User: The target is a DUF1507 family protein: MNDLQNIIAKDVLLEDANKISRLIESQKHLCVTCPAFEEVIDTQMFGFSKKIEFAVTMKMIKEEEGHLMLSELEKHLNDLMNDAFEEMN

The starting nanobody is: DVQLVESGGGLVQAGGSLRLSCAASGFTFSSSIMYWGRQAPGKGREWVSGITKEGLFTAYASSVKGRFTISRDNAKNTLYLQMNNLKPEDTALYYCAKSDSSGGLRSFYWGQGTQVTVSS

Predicted structure:
């Protein structure tokens, strides 16, 4: 595994995770329980998972690191959803 | 000029804790994803942890997950690494870093580092 390629891959993935988080945060006030909002989250998570899969396949990051990043983003987005739902009530 | 200045390193017994700081200047800190890396003697640099611009998302190497916590204070332009349950294997020179993607290719700025030594 190339140390520079590993660092670059993680930089790209963290930048994407940040963009996804900001997108969801900016739109949660529109309709947190709408099917369209859930579809946006699902679409973003699918795209991110494919970037993780690519980085692991290319041996830029380890499989366990990719799984950890995906799991942490999923947990973060679920927390944003739960917070928005509680504010509605 | 980009400057990254680490501090807080030292000698600590296994199981102990240290908190590293990285003072940043010469760029817009709040607009940068920040990293901690380390280099043990005779080895290449190892990515340790990263944190997004507002601190909303963090990531860790599997070897430190659950023991290290990255954080940032954008008002003070400072990056932190809380290191708990330290092991002799954590002995290394610890660096903070930022990326620069100007010109279409990513490059990184690294500080000079702060030494952490964990005795058994």
């Amino acid at each position: 595994m190339n140390d520079l390629q590993n660092i670059i891959a993680k930089d790209v993935l963290l930048e994407d995770a940040n963009k996804i988080s900001r997108l969801i945060e900016s739109q949660k006030h529109l309709c947190v329980t709408c099917p369209a909002f859930e579809e946006v989250i699902d679409t973003q998570m699918f795209g991110f998972s494919k970037k993780i899969e690519f980085a692991v396949t290319m041996k830029m990051i380890k499989e366990e690191e990719g799984h950890l990043m995906l799991s942490e983003l999923e947990k973060h987005l679920n927390d944003l959803m739960n917070d928005a739902f509680e504010e509605m009530n | 000029d980009v400057q990254l200045v680490e501090s807080g390193g030292g000698l600590v017994q296994a199981g102990g804790s240290l908190r590293l700081s990285c003072a940043a200047s010469g760029f817009t800190f709040s607009s940068s994803i920040m990293y901690w890396g380390r280099q043990a003697p005779g080895k290449g640099r190892e990515w340790v942890s990263g944190i997004t611009k507002e601190g909303l998302f963090t990531a860790y190497a599997s070897s430190v997950k659950g023991r290290f916590t990255i954080s940032r204070d954008n008002a003070k332009n400072t990056l932190y690494l809380q290191m708990n349950n330290l092991k002799p294997e954590d002995t290394a020179l610890y660096y903070c870093a930022k990326s620069d993607s100007s010109g279409g290719l990513r490059s990184f700025y690294w500080g000079q580092g702060t030494q952490v030594t964990v005795s058994s």

Expert: Every structure here, and every gain, loss or lack of effect, is computed rather than measured.

User: Numbering each chain sequentially, what does E54D/F108M do to the binder? Glu54 grazes target Asn18 and Arg22, and Phe108 lies against target Leu4, Ile7, Ile8 and Asp11.

Expert: The design ranks worse, and no reliable pose emerges. Flexible methionine may cover that greasy patch less well than a ring, though either change could be responsible.

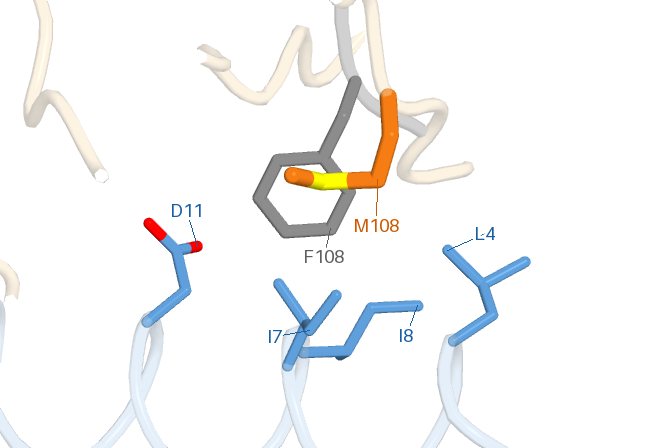
F108M beside target Leu4, Ile7, Ile8 and Asp11, with the old side chain gray, the new one orange and target residues blue. These views use one predicted model apiece and draw its polar contacts as dashes; the text goes by what most predictions agree on, which may be fewer bonds.

User: What about F57I/S99Y/R106Y? On the target, Phe57 touches Leu14, Ala17, Glu72 and Leu73, Ser99 hydrogen-bonds to Asp11, and Arg106 touches Ile8 and salt-bridges Asp11 and Glu15.

Expert: It is a large predicted loss, with no dependable structure. Removing a positive charge from between two acids is one plausible cause.

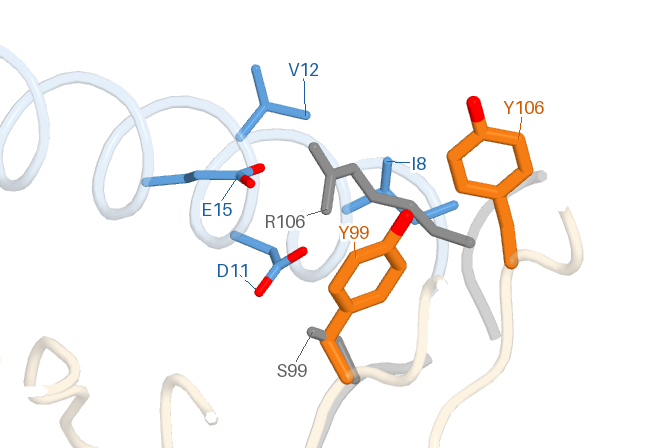
R106Y and S99Y overlaid on the parent pose, near target Ile8, Asp11, Val12 and Glu15.

User: And K53D/F108Y? Lys53 in CDR2 only brushes target Asn18, while Phe108 in CDR3 covers the patch around target Ile8.

Expert: Predicted binding is improved, and this becomes the parent sequence. Asp53 salt-bridges target Arg22, while Tyr108 touches target Ile8 and hydrogen-bonds to Asp11. Binder Tyr35 also trades target Asp11 and Leu14 for Ile7. Either new polar contact could explain the gain.

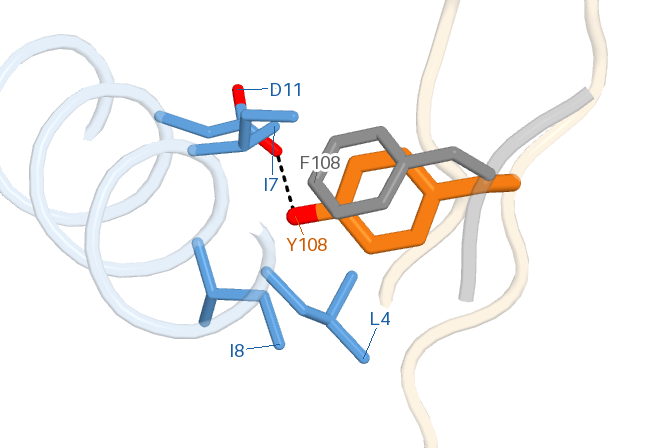
F108Y with target Leu4, Ile7, Ile8 and Asp11.

User: How does Y35M/T52H/D53Q fare? Tyr35 now touches target Ile7, Thr52 meets target Leu14 and Asn18, and Asp53 pairs with target Arg22.

Expert: It ranks far worse and cannot be placed with confidence. Glutamine gives up the charge pairing, and histidine may be too bulky, but their effects are not separable.

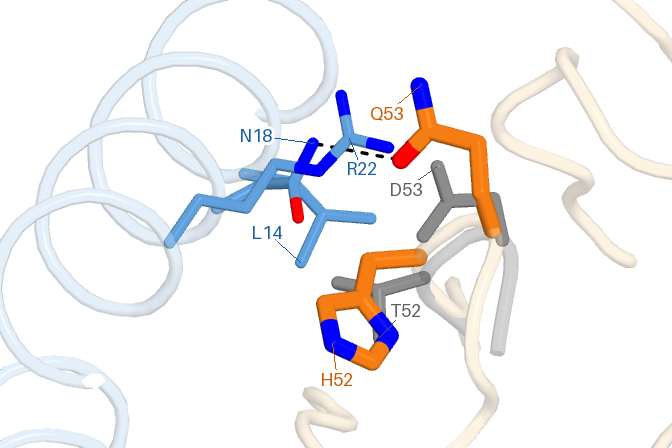
T52H and D53Q with target Leu14, Asn18 and Arg22.

User: What of D53K/R106Y/Y108F? Asp53 pairs with target Arg22, Arg106 with target Asp11 and Glu15, and Tyr108 contacts target Ile8 and Asp11.

Expert: Predicted binding is greatly reduced, leaving no trustworthy pose. This design amounts to the starting sequence plus R106Y, which suggests that the arginine's salt bridges matter.

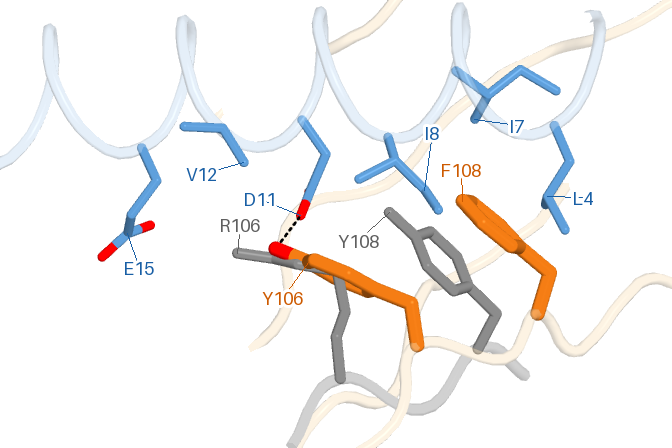
R106Y and Y108F with target Leu4, Ile7, Ile8, Asp11 and Glu15.

User: And E54D/F57W? Glu54 now salt-bridges target Arg22, and Phe57 rests against target Leu14, Ala17, Glu72, Leu73 and His76.

Expert: The predicted loss is large, and the placement is uncertain. The shorter acid might reach the arginine poorly, or tryptophan might overfill its site.

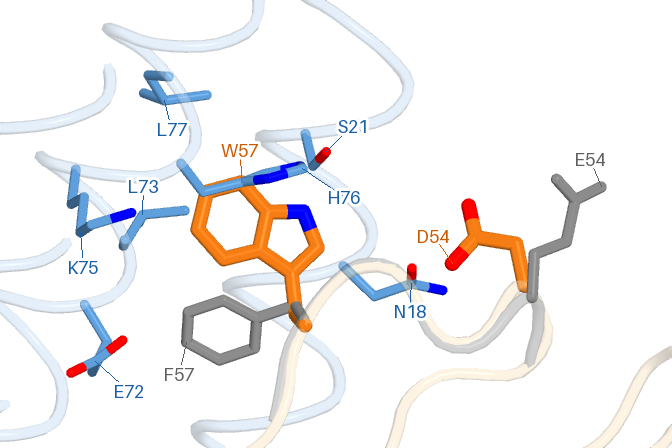
F57W and E54D overlaid on the parent pose, near target Asn18, Ser21, Glu72, Leu73 and His76.

User: What happens with G50N/E54L? Gly50 scarcely reaches target Leu14, and Glu54 pairs with target Arg22.

Expert: This ranks far worse, with no clear binding mode. Leucine cannot form the salt bridge, and there may be little room for a side chain at binder position 50.

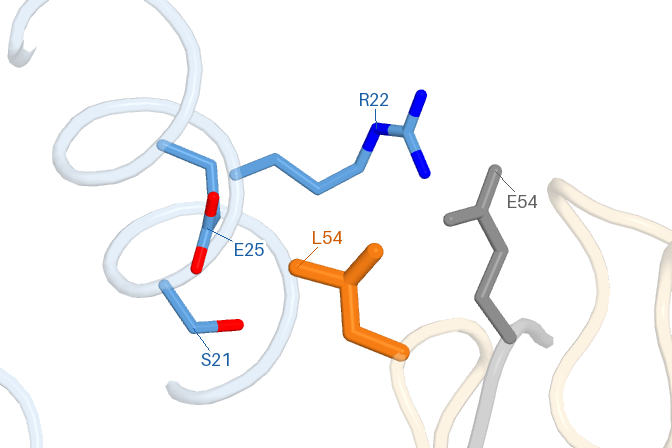
E54L with target Ser21, Arg22 and Glu25.

User: And G50I/R106Y? Gly50 sits near target Leu14, and Arg106 bridges target Asp11 and Glu15.

Expert: Predicted binding is sharply reduced, and the pose is unresolved. Every design containing R106Y has fared this way, although crowding by isoleucine could contribute here.

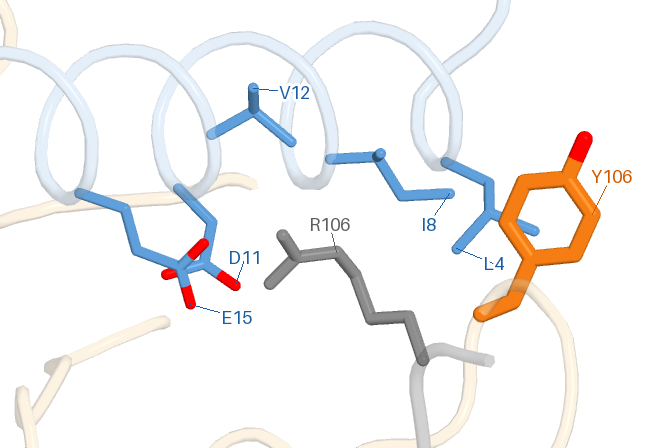
R106Y overlaid on the parent pose, near target Ile8, Asp11, Val12 and Glu15.

User: What does I33Y/R106K do? Ile33 in CDR1 touches target Leu14 and Glu15, and Arg106 pairs with the target's two acids.

Expert: It brings a large predicted loss and no reliable structure. Lysine keeps the charge, so either arginine's broad, forked tip probably matters or tyrosine is too large at binder position 33.

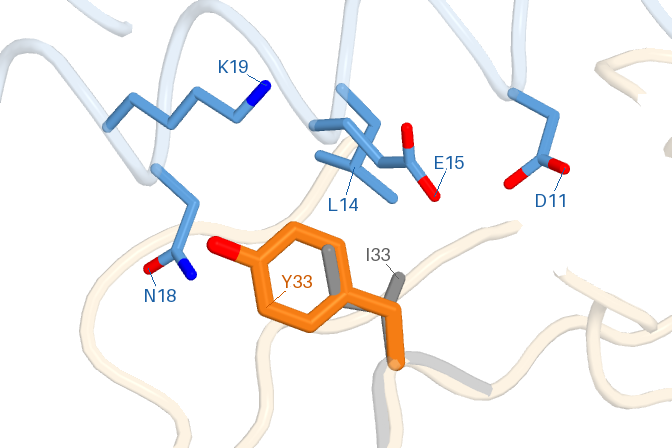
I33Y overlaid on the parent pose, near target Asp11, Leu14, Glu15 and Asn18.

User: What about D53K alone, replacing the partner of target Arg22?

Expert: The design ranks worse. Lys53 loses the salt bridge and only skims target Asn18, suggesting that an acid better suits this positive spot on the target.

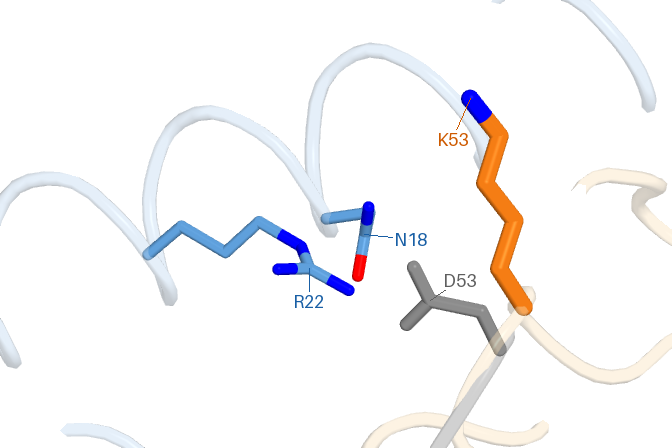
D53K with target Asn18 and Arg22.

User: And T52S/D53K/L56G? Thr52 touches target Leu14 and Asn18, Asp53 pairs with target Arg22, and Leu56 grazes target Glu25 and His76.

Expert: Predicted binding is much reduced, without a convincing pose. The drop exceeds that of D53K alone, so trimming one or both neighbours probably adds a cost.

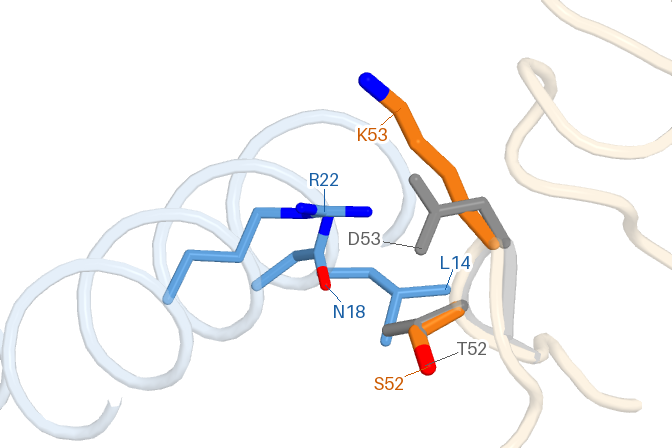
T52S and D53K overlaid on the parent pose, near target Leu14, Asn18 and Arg22.

User: How about Y108F alone? Tyr108 touches target Ile8 and hydrogen-bonds to Asp11.

Expert: Predicted binding is essentially unchanged, and the parent sequence stays. Phe108 contacts target Leu4, Ile7, Ile8 and Asp11, perhaps offsetting the lost hydrogen bond with broader packing. The earlier gain therefore probably comes from K53D.

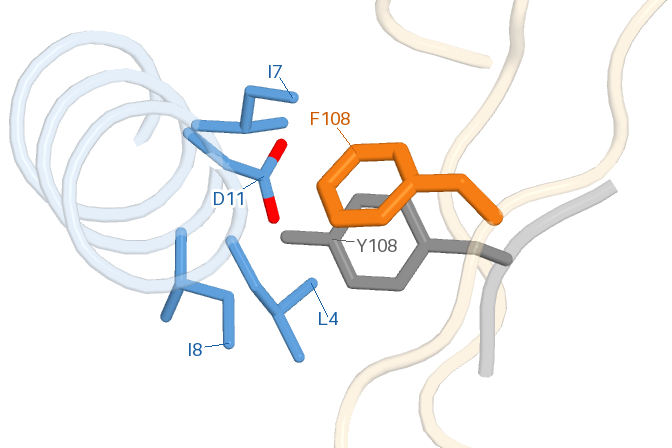
Y108F with target Leu4, Ile7, Ile8 and Asp11.

User: What of I33Q/S101R/Y108F? Ile33 touches target Leu14 and Glu15, Ser101 hardly reaches target Glu15, and Tyr108 contacts target Ile8 and Asp11.

Expert: It gives a predicted gain and becomes the parent sequence. Gln33 keeps isoleucine's contacts and hydrogen-bonds to the target's Asp11 side chain and the backbone of Asp11 and Glu15. Arg101 salt-bridges both acids, Phe108 covers the hydrophobic patch, and binder Tyr35 again hydrogen-bonds to target Asp11. Since Y108F alone is neutral, Gln33, Arg101 or both likely help by complementing this acidic helix.

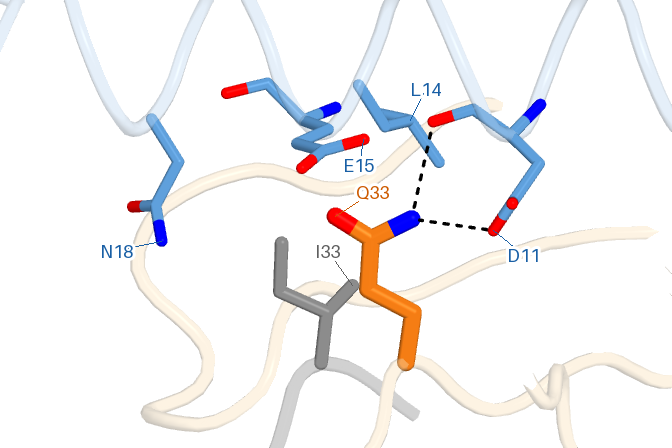
I33Q with target Asp11, Leu14, Glu15 and Asn18.

User: And F57V? Phe57 now contacts target Ala17, Asn18, Ser21, Glu72, Leu73 and His76.

Expert: It ranks about the same and is not kept. Val57 touches only target Leu14 and Ala17, while the backbone of binder Leu56 gains a hydrogen bond to target His76. The ring's broad contact appears to be replaceable.

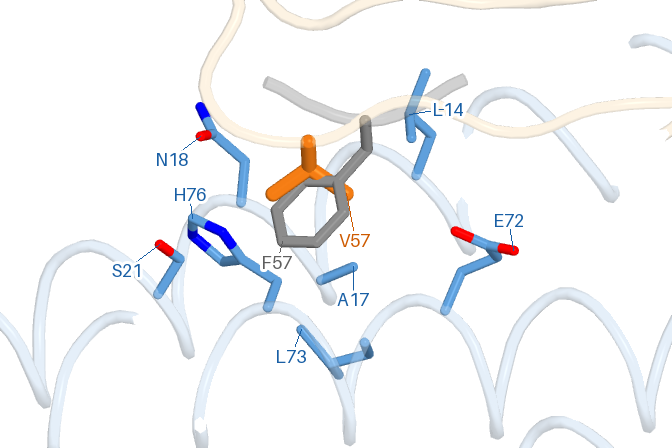
F57V with target Leu14, Ala17, Asn18, Ser21, Glu72, Leu73 and His76.

User: What does Y35F do? Tyr35 in CDR1 hydrogen-bonds to target Asp11 and lies against it and Leu14.

Expert: Predicted binding is greatly improved, making this the parent sequence. Phe35 rests on target Ile7, while binder Arg101 loses its bridge to target Asp11 and approaches the target's like-charged Lys19. These contacts do not readily explain the gain. Possibly the hydroxyl is costly to bury beside an aspartate that already has several partners.

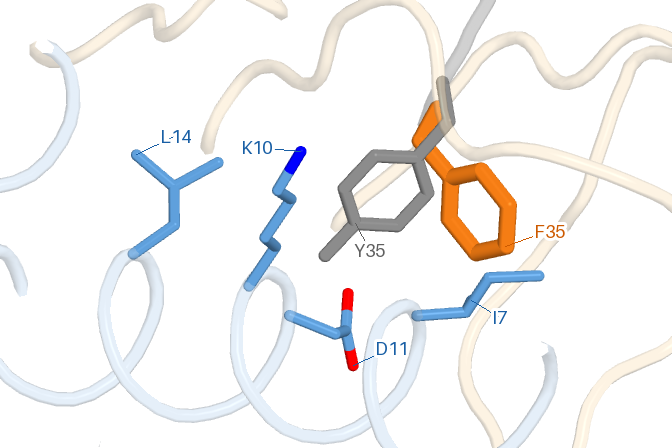
Y35F with target Ile7, Lys10, Asp11 and Leu14.

User: How does T52S/D53K/L56G fare on this parent sequence? Thr52 touches target Leu14 and Asn18, Asp53 bonds to target Asn18 and Arg22, and Leu56 leans on target His76.

Expert: It ranks far worse. Ser52 retains only target Asn18, Lys53 brings positive charge near target Arg22, and Gly56 makes no lasting contact. Binder Phe57 and Thr58 also lose contacts. Repulsion and thinner packing probably loosen CDR2 together.

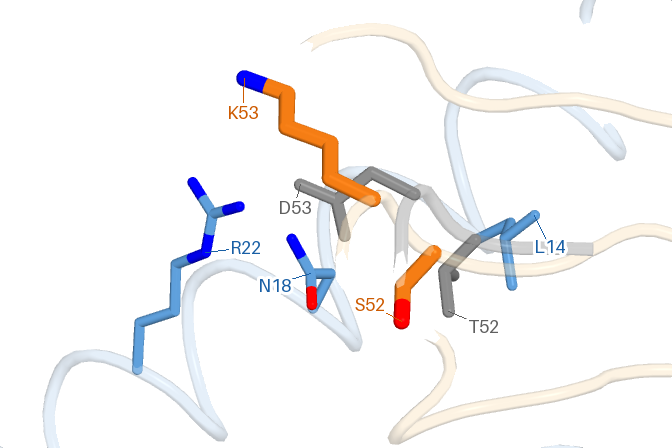
T52S and D53K with target Leu14, Asn18 and Arg22.

User: And Q33N/F35Y/G103R? Gln33 hydrogen-bonds to target Asp11 and Glu15, Phe35 touches target Ile7, and Gly103 has no consistent partner.

Expert: The result is a large predicted loss. Asn33 seems too short to keep glutamine's hydrogen bonds, Tyr35 returns to target Asp11, and Arg103 finds no stable contact. Undoing Y35F could by itself explain much of this.

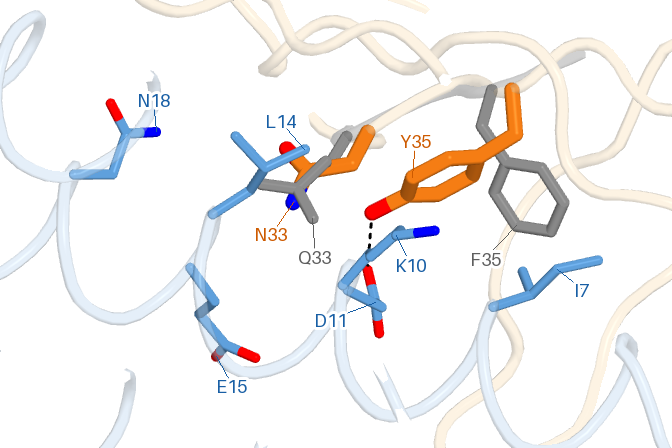
Q33N and F35Y with target Ile7, Asp11, Leu14, Glu15 and Asn18.

User: What about I51F/S99Y/R101N? Ile51 brushes target Leu14, Ser99 hydrogen-bonds to target Asp11, and Arg101 pairs with target Glu15 near Lys19.

Expert: Predicted binding is strongly reduced, and no pose is dependable. Either new ring could disturb the fit, and asparagine forfeits a salt bridge, so the cause remains open.

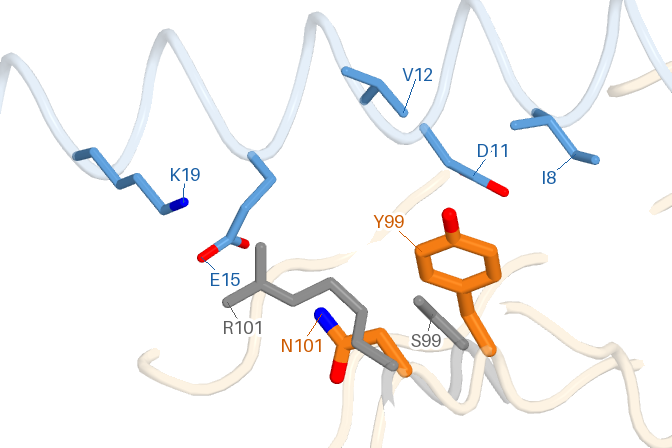
R101N and S99Y with target Ile8, Asp11, Val12, Glu15 and Lys19.

User: And Q33I/F35Y/R101A? Gln33 bonds to target Asp11 and Glu15, Phe35 meets target Ile7, and Arg101 salt-bridges target Glu15.

Expert: This design ranks far worse. Ile33 touches target Leu14 and Glu15 without hydrogen bonds, Tyr35 bonds to target Asp11, and Ala101 loses steady contact. The restored hydroxyl and missing polar partners likely outweigh a new salt bridge from binder Lys65 to target Glu72.

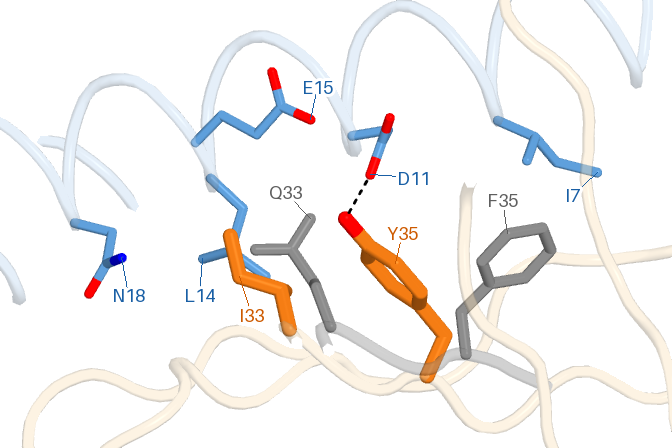
Q33I and F35Y with target Ile7, Asp11, Leu14, Glu15 and Asn18.

User: Which design is best overall?

Expert: The one carrying I33Q/Y35F/K53D/S101R, which ranks far better than the start and has a confidently predicted interface: DVQLVESGGGLVQAGGSLRLSCAASGFTFSSSQMFWGRQAPGKGREWVSGITDEGLFTAYASSVKGRFTISRDNAKNTLYLQMNNLKPEDTALYYCAKSDRSGGLRSFYWGQGTQVTVSS

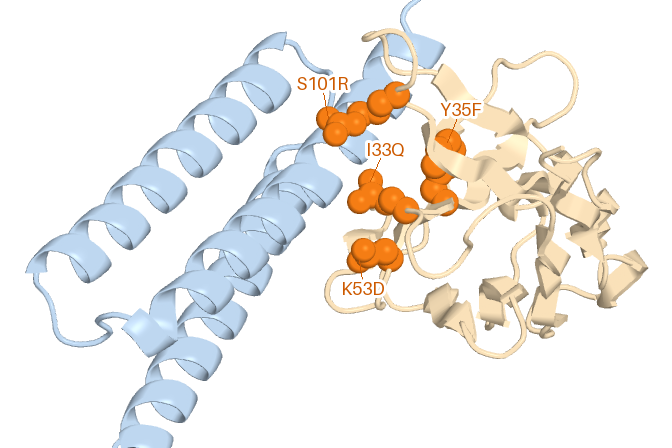
The whole final complex, with the target pale blue, the binder pale orange and side chains that differ from the start as orange spheres.

User: What does this target want from a binder?

Expert: The predictions favor hydrogen-bond donors and positive charge around target Asp11 and Glu15, supplied by binder Gln33, Ser99, Arg101 and Arg106. Farther along, target Arg22 calls for the opposite charge, supplied by binder Asp53.

The target's Leu4, Ile7 and Ile8 patch suits aromatic rings, here binder Phe35, Trp47, Phe108 and Trp110. Phenylalanine is strongly favored over tyrosine at binder position 35, whereas either serves at 108. In CDR2, Thr52 and Leu56 add packing, and position 57 accepts phenylalanine or valine.

The predictions disfavor lysine at binder position 53. Designs that replace Arg106, shorten Gln33, trim Thr52 and Leu56, or add bulk at 33, 50 to 52, 57 or 99 with the larger residues tried there (glutamine at 33 excepted) also rank poorly, though these changes appear only in combinations.